Scientist: The target is mitochondrial ATP synthase subunit delta, from fungi.

Its sequence is: MFSLRFARPAFRAGATALRAPLSQRTYATAVADKLKLSLVLPKETIYKSADVVQVNIAAESGDMGILSSHVPSIEQLRPGLIEIIEEGGQTKKFFLAGGFAVMQPDSNLNINAVEGFPLEDFSADAVKSQLAEAQRLATGTGSEKEIAEAKVQVEVLESLQASLK

The starting minibinder is: GIKEELKELREELEEIMQEIYALTDALAELDDLMEEAGEKGDKEEAEKYKKEYEEVFEALNKAFKAYIKVKRLIKELEKKQ

Colleague: Every structure and binding outcome here comes from computation rather than measurement.

Scientist: What happens with E35Q, in the binder's first helix?

Colleague: It is predicted to be tolerated. E35 only grazes target K48, while Q35 finds no steady partner as the binder shifts. The charge seems dispensable here, and the starting sequence remains the working design.

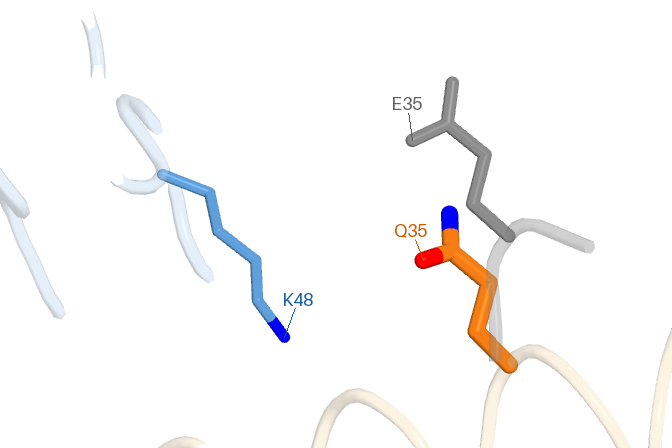
E35Q near target K48, with the old side chain in gray, the new one in orange and target residues in blue. The close-ups each come from a single predicted structure, whose polar contacts are dashed; a bond that most other predictions lack is treated as absent in the text.

Scientist: And V56F, in the second helix?

Colleague: Predicted affinity holds level, so V56 stays. Valine has no lasting contact, whereas the larger ring reaches target F11 and G14. But the binder moves, and its F57 leaves target V40 and L41, so gains and losses may cancel.

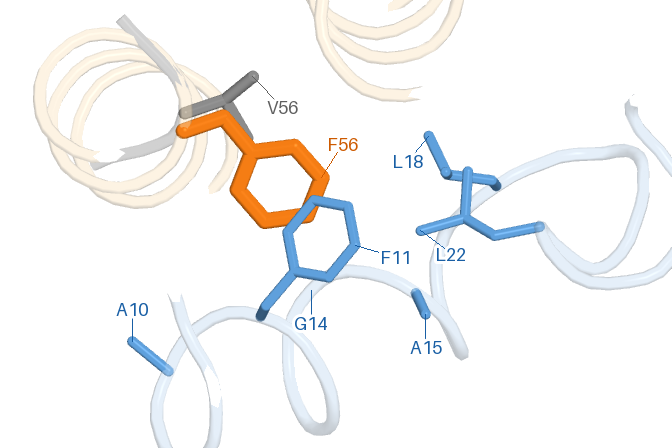
V56F near target F11, G14 and L18, with the old binder overlaid on the new pose.

Scientist: What does M17Q do in the first helix?

Colleague: The swap is predicted to be harmless, and is not kept. Methionine brushes target I74, and glutamine rests against it more fully in a shifted pose. That closer contact brings no evident benefit.

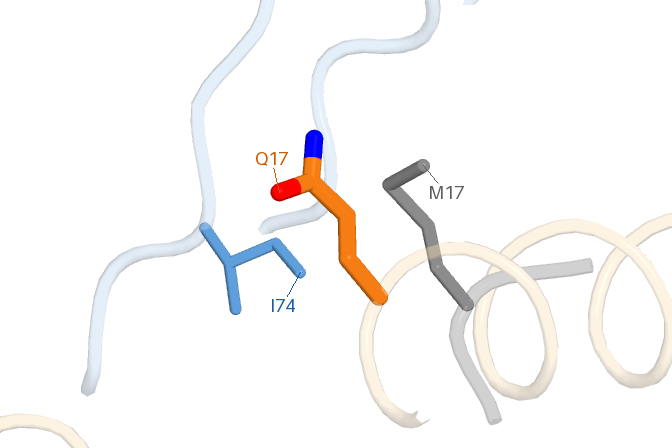
M17Q beside target I74.

Scientist: How about Y21F, a turn further along?

Colleague: Predicted affinity rises, and F21 enters the working design. Both rings lie against target V102, Q104 and P105. Phenylalanine adds target P72 and a backbone hydrogen bond with Q104, although binder F57 slips off target V40 and L41. Shedding the hydroxyl may let the ring settle better against this largely nonpolar patch.

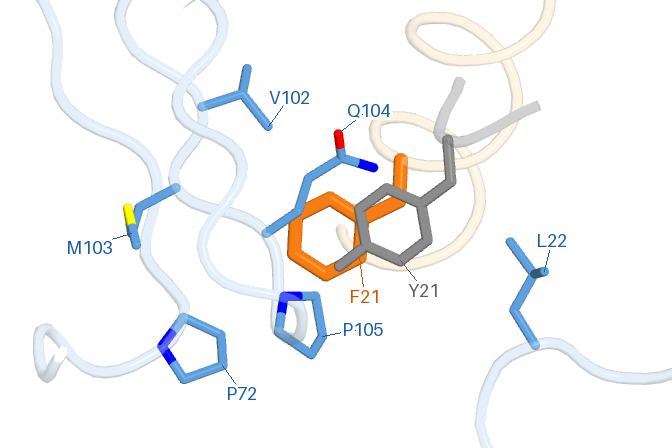
Y21F among target P72, V102, Q104 and P105.

Scientist: What comes of D31L, on the same helix?

Colleague: It is predicted to be neutral, so D31 remains. Aspartate forms a salt bridge with target K48, while leucine merely skims V40, T45 and K48. The binder's F21 and F57 gain contact with target I74 and P42, respectively, perhaps making up for the lost bridge.

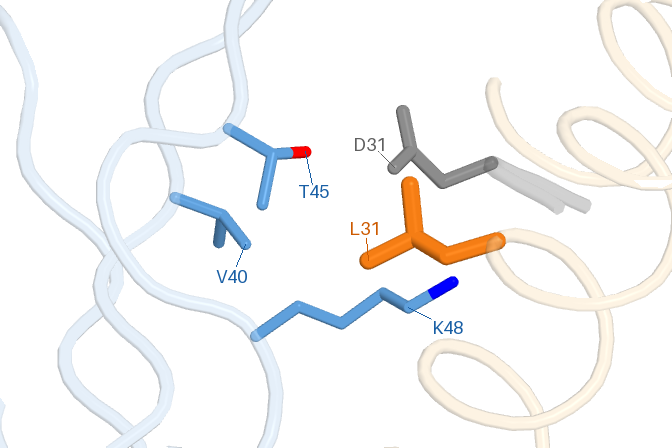
D31L near target V40, T45 and K48.

Scientist: The next step pairs T24Q in the first helix with E52R in the second. How does it fare?

Colleague: The pair is predicted to be advantageous, and both carry forward. T24 touches target N110. The longer glutamine keeps that contact, reaches V102 and hydrogen-bonds to Q104 and N112, its amide suiting theirs. Binder Y53 also regains contacts around target P42. Neither residue at binder position 52 steadily touches the target, so Q24 looks the likelier contributor, but the swaps are not tested separately.

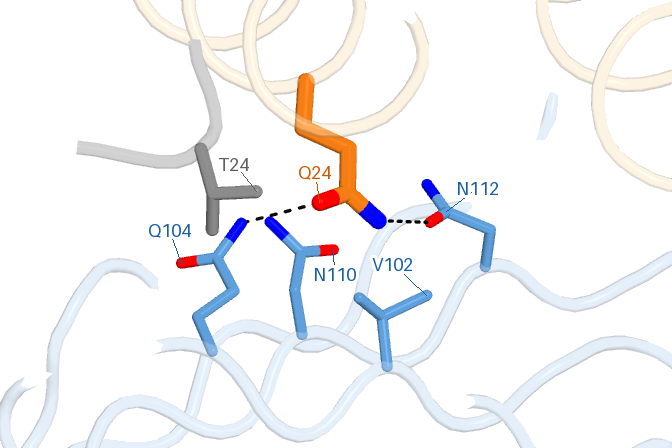
T24Q with target V102, Q104, N110 and N112.

Scientist: What about F64L, in the second helix?

Colleague: It is predicted to be helpful and joins the working design. Phenylalanine contacts target I74, F100, V102 and N112, and leucine keeps all but V102. As the binder resettles, its I68 and R72 engage target Q76, and its K71 hydrogen-bonds to the backbone of target I74. The smaller side chain may let this end of the helix sit closer, though binder Q24 loses its bond to target N112.

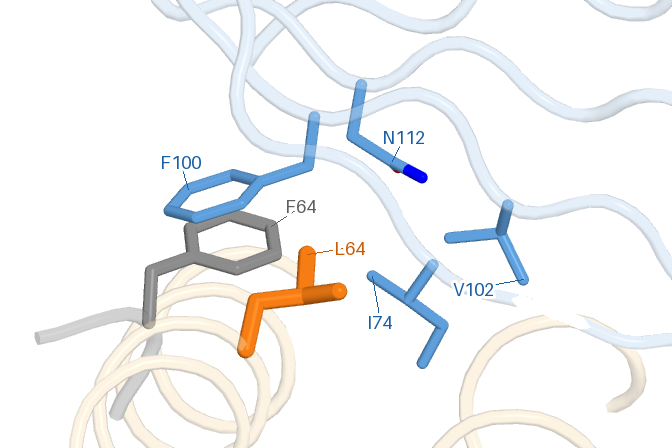
F64L against target I74, F100, V102 and N112.

Scientist: And Y53F with N61M, both on that helix?

Colleague: Together they raise predicted affinity, so both are kept. Y53 hydrogen-bonds to target T45 and the backbone of L41 and E44; phenylalanine gives those bonds up and rests on V40 and P42. N61 hardly reaches target F100 and V114, whereas methionine settles against F100. Binder Q24 also recovers its bond to target N112. Nonpolar packing may outweigh the lost polar contacts, but neither swap can be credited alone.

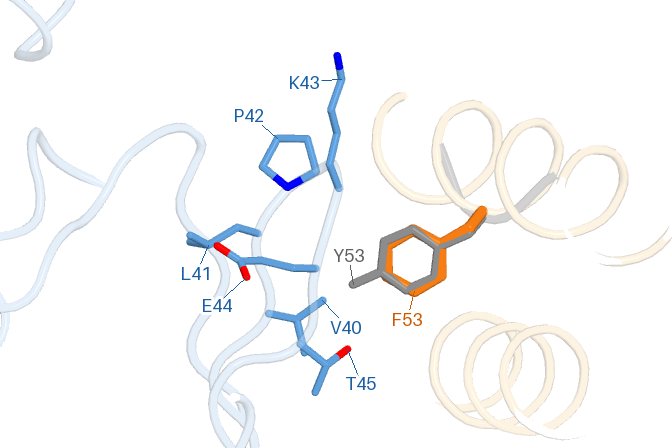
Y53F beside the target stretch from V40 to T45.

Scientist: Back on the first helix, what do D25Q and D32H do?

Colleague: They are predicted to be tolerated, leaving the working design as it is. Position 25 has no steady contact either way. Histidine loses the salt bridge from D32 to target K48, but binder E35 picks up that lysine, which suggests neighboring acids can cover for each other.

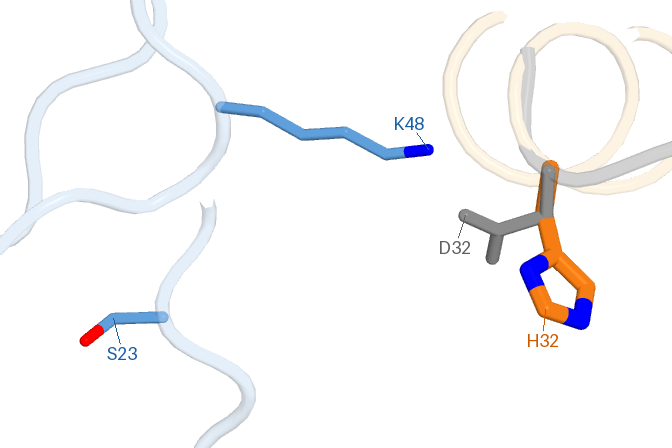
D32H near target S23 and K48.

Scientist: How does E54N fare in the second helix?

Colleague: Predicted affinity barely moves, and E54 stays. Glutamate leans on K43 in a target loop, while asparagine just brushes P42. Binder K50 gains a hydrogen bond to the backbone of that proline, possibly compensating.

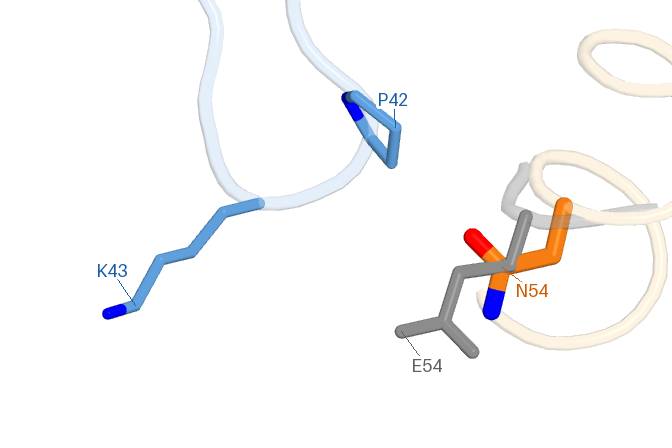
E54N beside target P42 and K43.

Scientist: What follows from F21D with L64F, one on each helix?

Colleague: This step is predicted to be damaging and is dropped. Aspartate hydrogen-bonds to target Q104 but gives up the ring's packing on V102, Q104 and P105. F64 adds target V102 and N112 to leucine's I74 and F100, yet binder I20 loses its hold on I74 and V102. A charge probably suits the patch around position 21 poorly, and L64F reverses an earlier gain, so either could contribute.

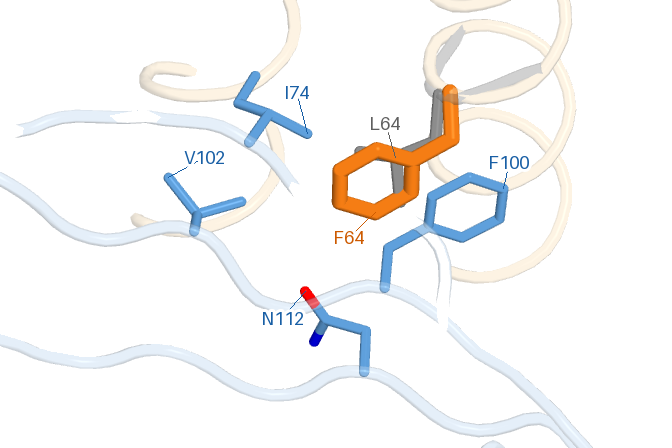
L64F among target I74, F100, V102 and N112, with the old binder overlaid on the new pose.

Scientist: And K65M with K71L, further down the second helix?

Colleague: They are predicted to be harmless, but neither is adopted. Methionine lies against target F100, which K65 only grazes. Leucine loses both K71's salt bridge to target E75 and its hydrogen bond to the I74 backbone. The effects may offset each other, or both may be small.

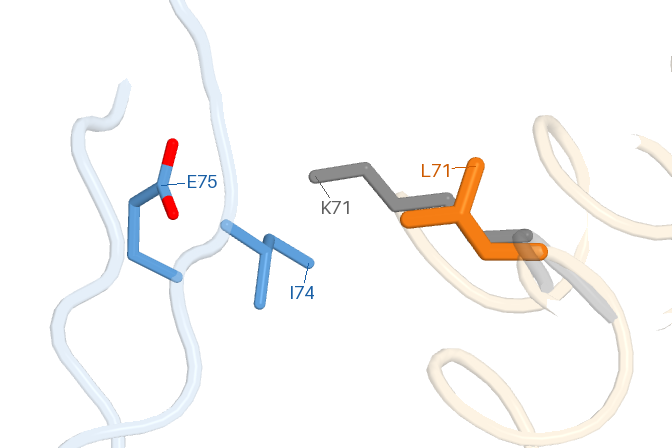
K71L near target I74 and E75.

Scientist: What about F21L and D25F, in the first helix?

Colleague: Predicted affinity falls, so the working design stands. Leucine keeps target Q104 but no longer reaches V102 or P105, and F25, like the aspartate before it, finds no steady partner. Losing the ring's broad surface at position 21 is a plausible cause, though this step does not isolate it.

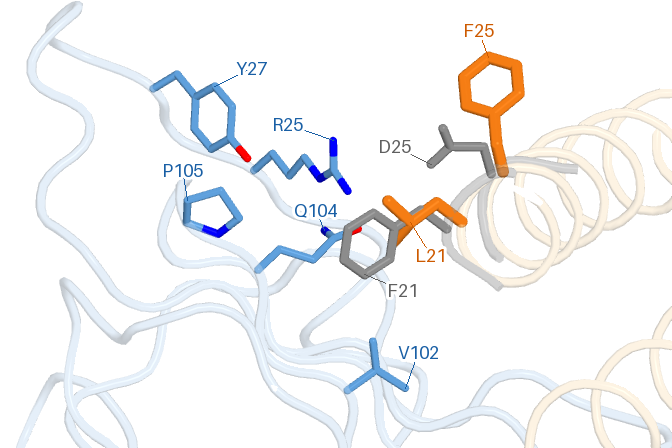
F21L and D25F with target R25, Y27, V102, Q104 and P105.

Scientist: How do L64I and Y67V turn out on the second helix?

Colleague: The combination is predicted to be harmful and is set aside. Position 64 still touches target I74 and F100, and position 67 still touches I74. However, the binder shifts, its I20 leaves target I74 and V102, and its K71 loses the backbone bond. Both new residues branch close to the backbone, which is less favorable in a helix and may alter the fit.

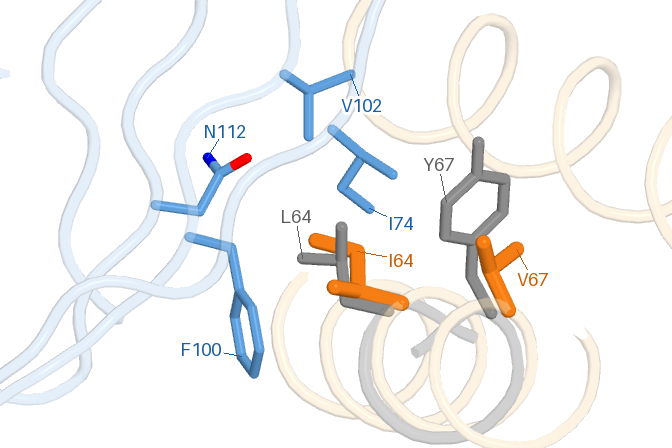
L64I and Y67V with target I74, F100, V102 and N112.

Scientist: What happens with D32E in the first helix and L64Y in the second?

Colleague: They lower predicted affinity, and neither is kept. Glutamate preserves the salt bridge to target K48. Tyrosine retains target I74 and F100, adds V102 and hydrogen-bonds to N112. Meanwhile, binder I20 loses target V102, and binder K71 loses its backbone bond. As with phenylalanine, a bulky ring at position 64 may gain contacts at its neighbors' expense, although D32E could also play a part.

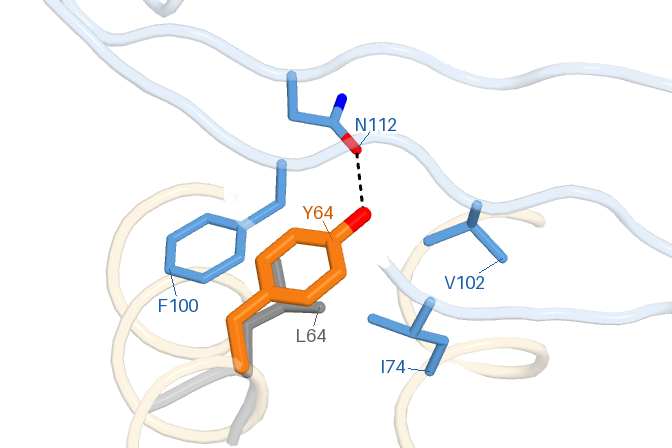
L64Y among target I74, F100, V102 and N112, with the old binder overlaid on the new pose.

Scientist: And K65N alone, in the second helix?

Colleague: Predicted affinity is essentially unchanged, so K65 stays. Lysine and asparagine both just skim target F100, suggesting that this position asks little of its side chain.

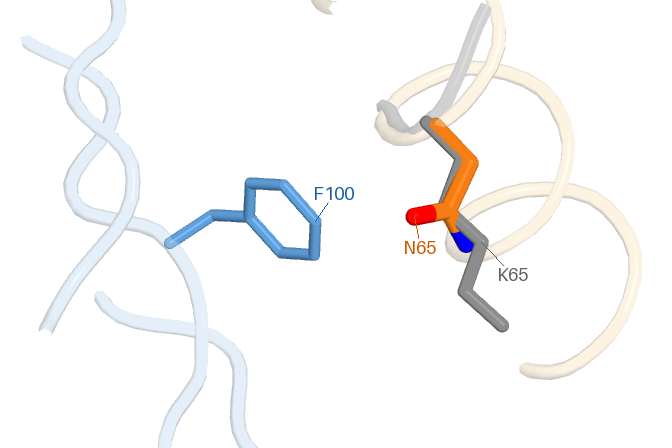
K65N beside target F100.

Scientist: Which design comes out best overall?

Colleague: The one carrying Y21F, T24Q, E52R, Y53F, N61M and F64L. It is predicted to bind far better than the start, and its interface is modelled with confidence.

Its sequence is: GIKEELKELREELEEIMQEIFALQDALAELDDLMEEAGEKGDKEEAEKYKKRFEEVFEALMKALKAYIKVKRLIKELEKKQ

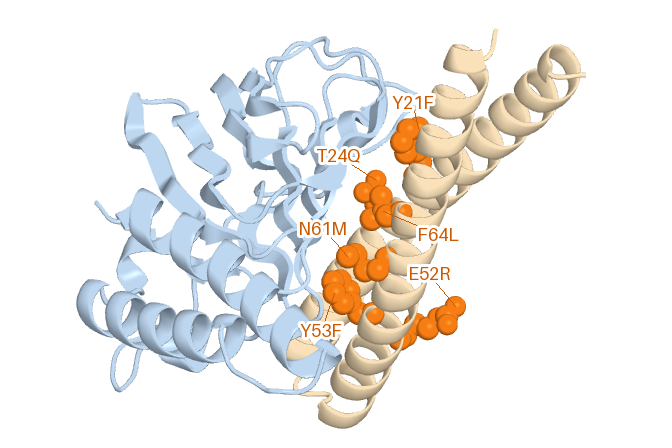
The final complex, with the target in pale blue, the binder in pale orange and side chains that differ from the start as orange spheres.

Scientist: So what does this target want from a binder?

Colleague: The predictions favor a nonpolar face laid across the target's strands. On the first helix, I20 covers target I74 and V102, and a phenylalanine at 21 covers V102, Q104 and P105. On the second, F53 and F57 meet target V40 and P42, while M61, L64 and Y67 spread over target F100 and I74.

Polar partners border that face. Binder Q24 offers an amide to target Q104 and N112, binder D31 and D32 pair with target K48, and binder K71 and R72 meet target E75 and Q76. Individual salt bridges appear replaceable, and binder positions 17, 35, 54, 56 and 65 tolerate the swaps tried.

At position 64, the predictions favor leucine over phenylalanine. They also lean against tyrosine or isoleucine there, valine at 67 and removing the ring at 21, though that evidence comes from paired swaps. Above all, they discourage adding local contacts at the cost of the packing around target I74 and V102.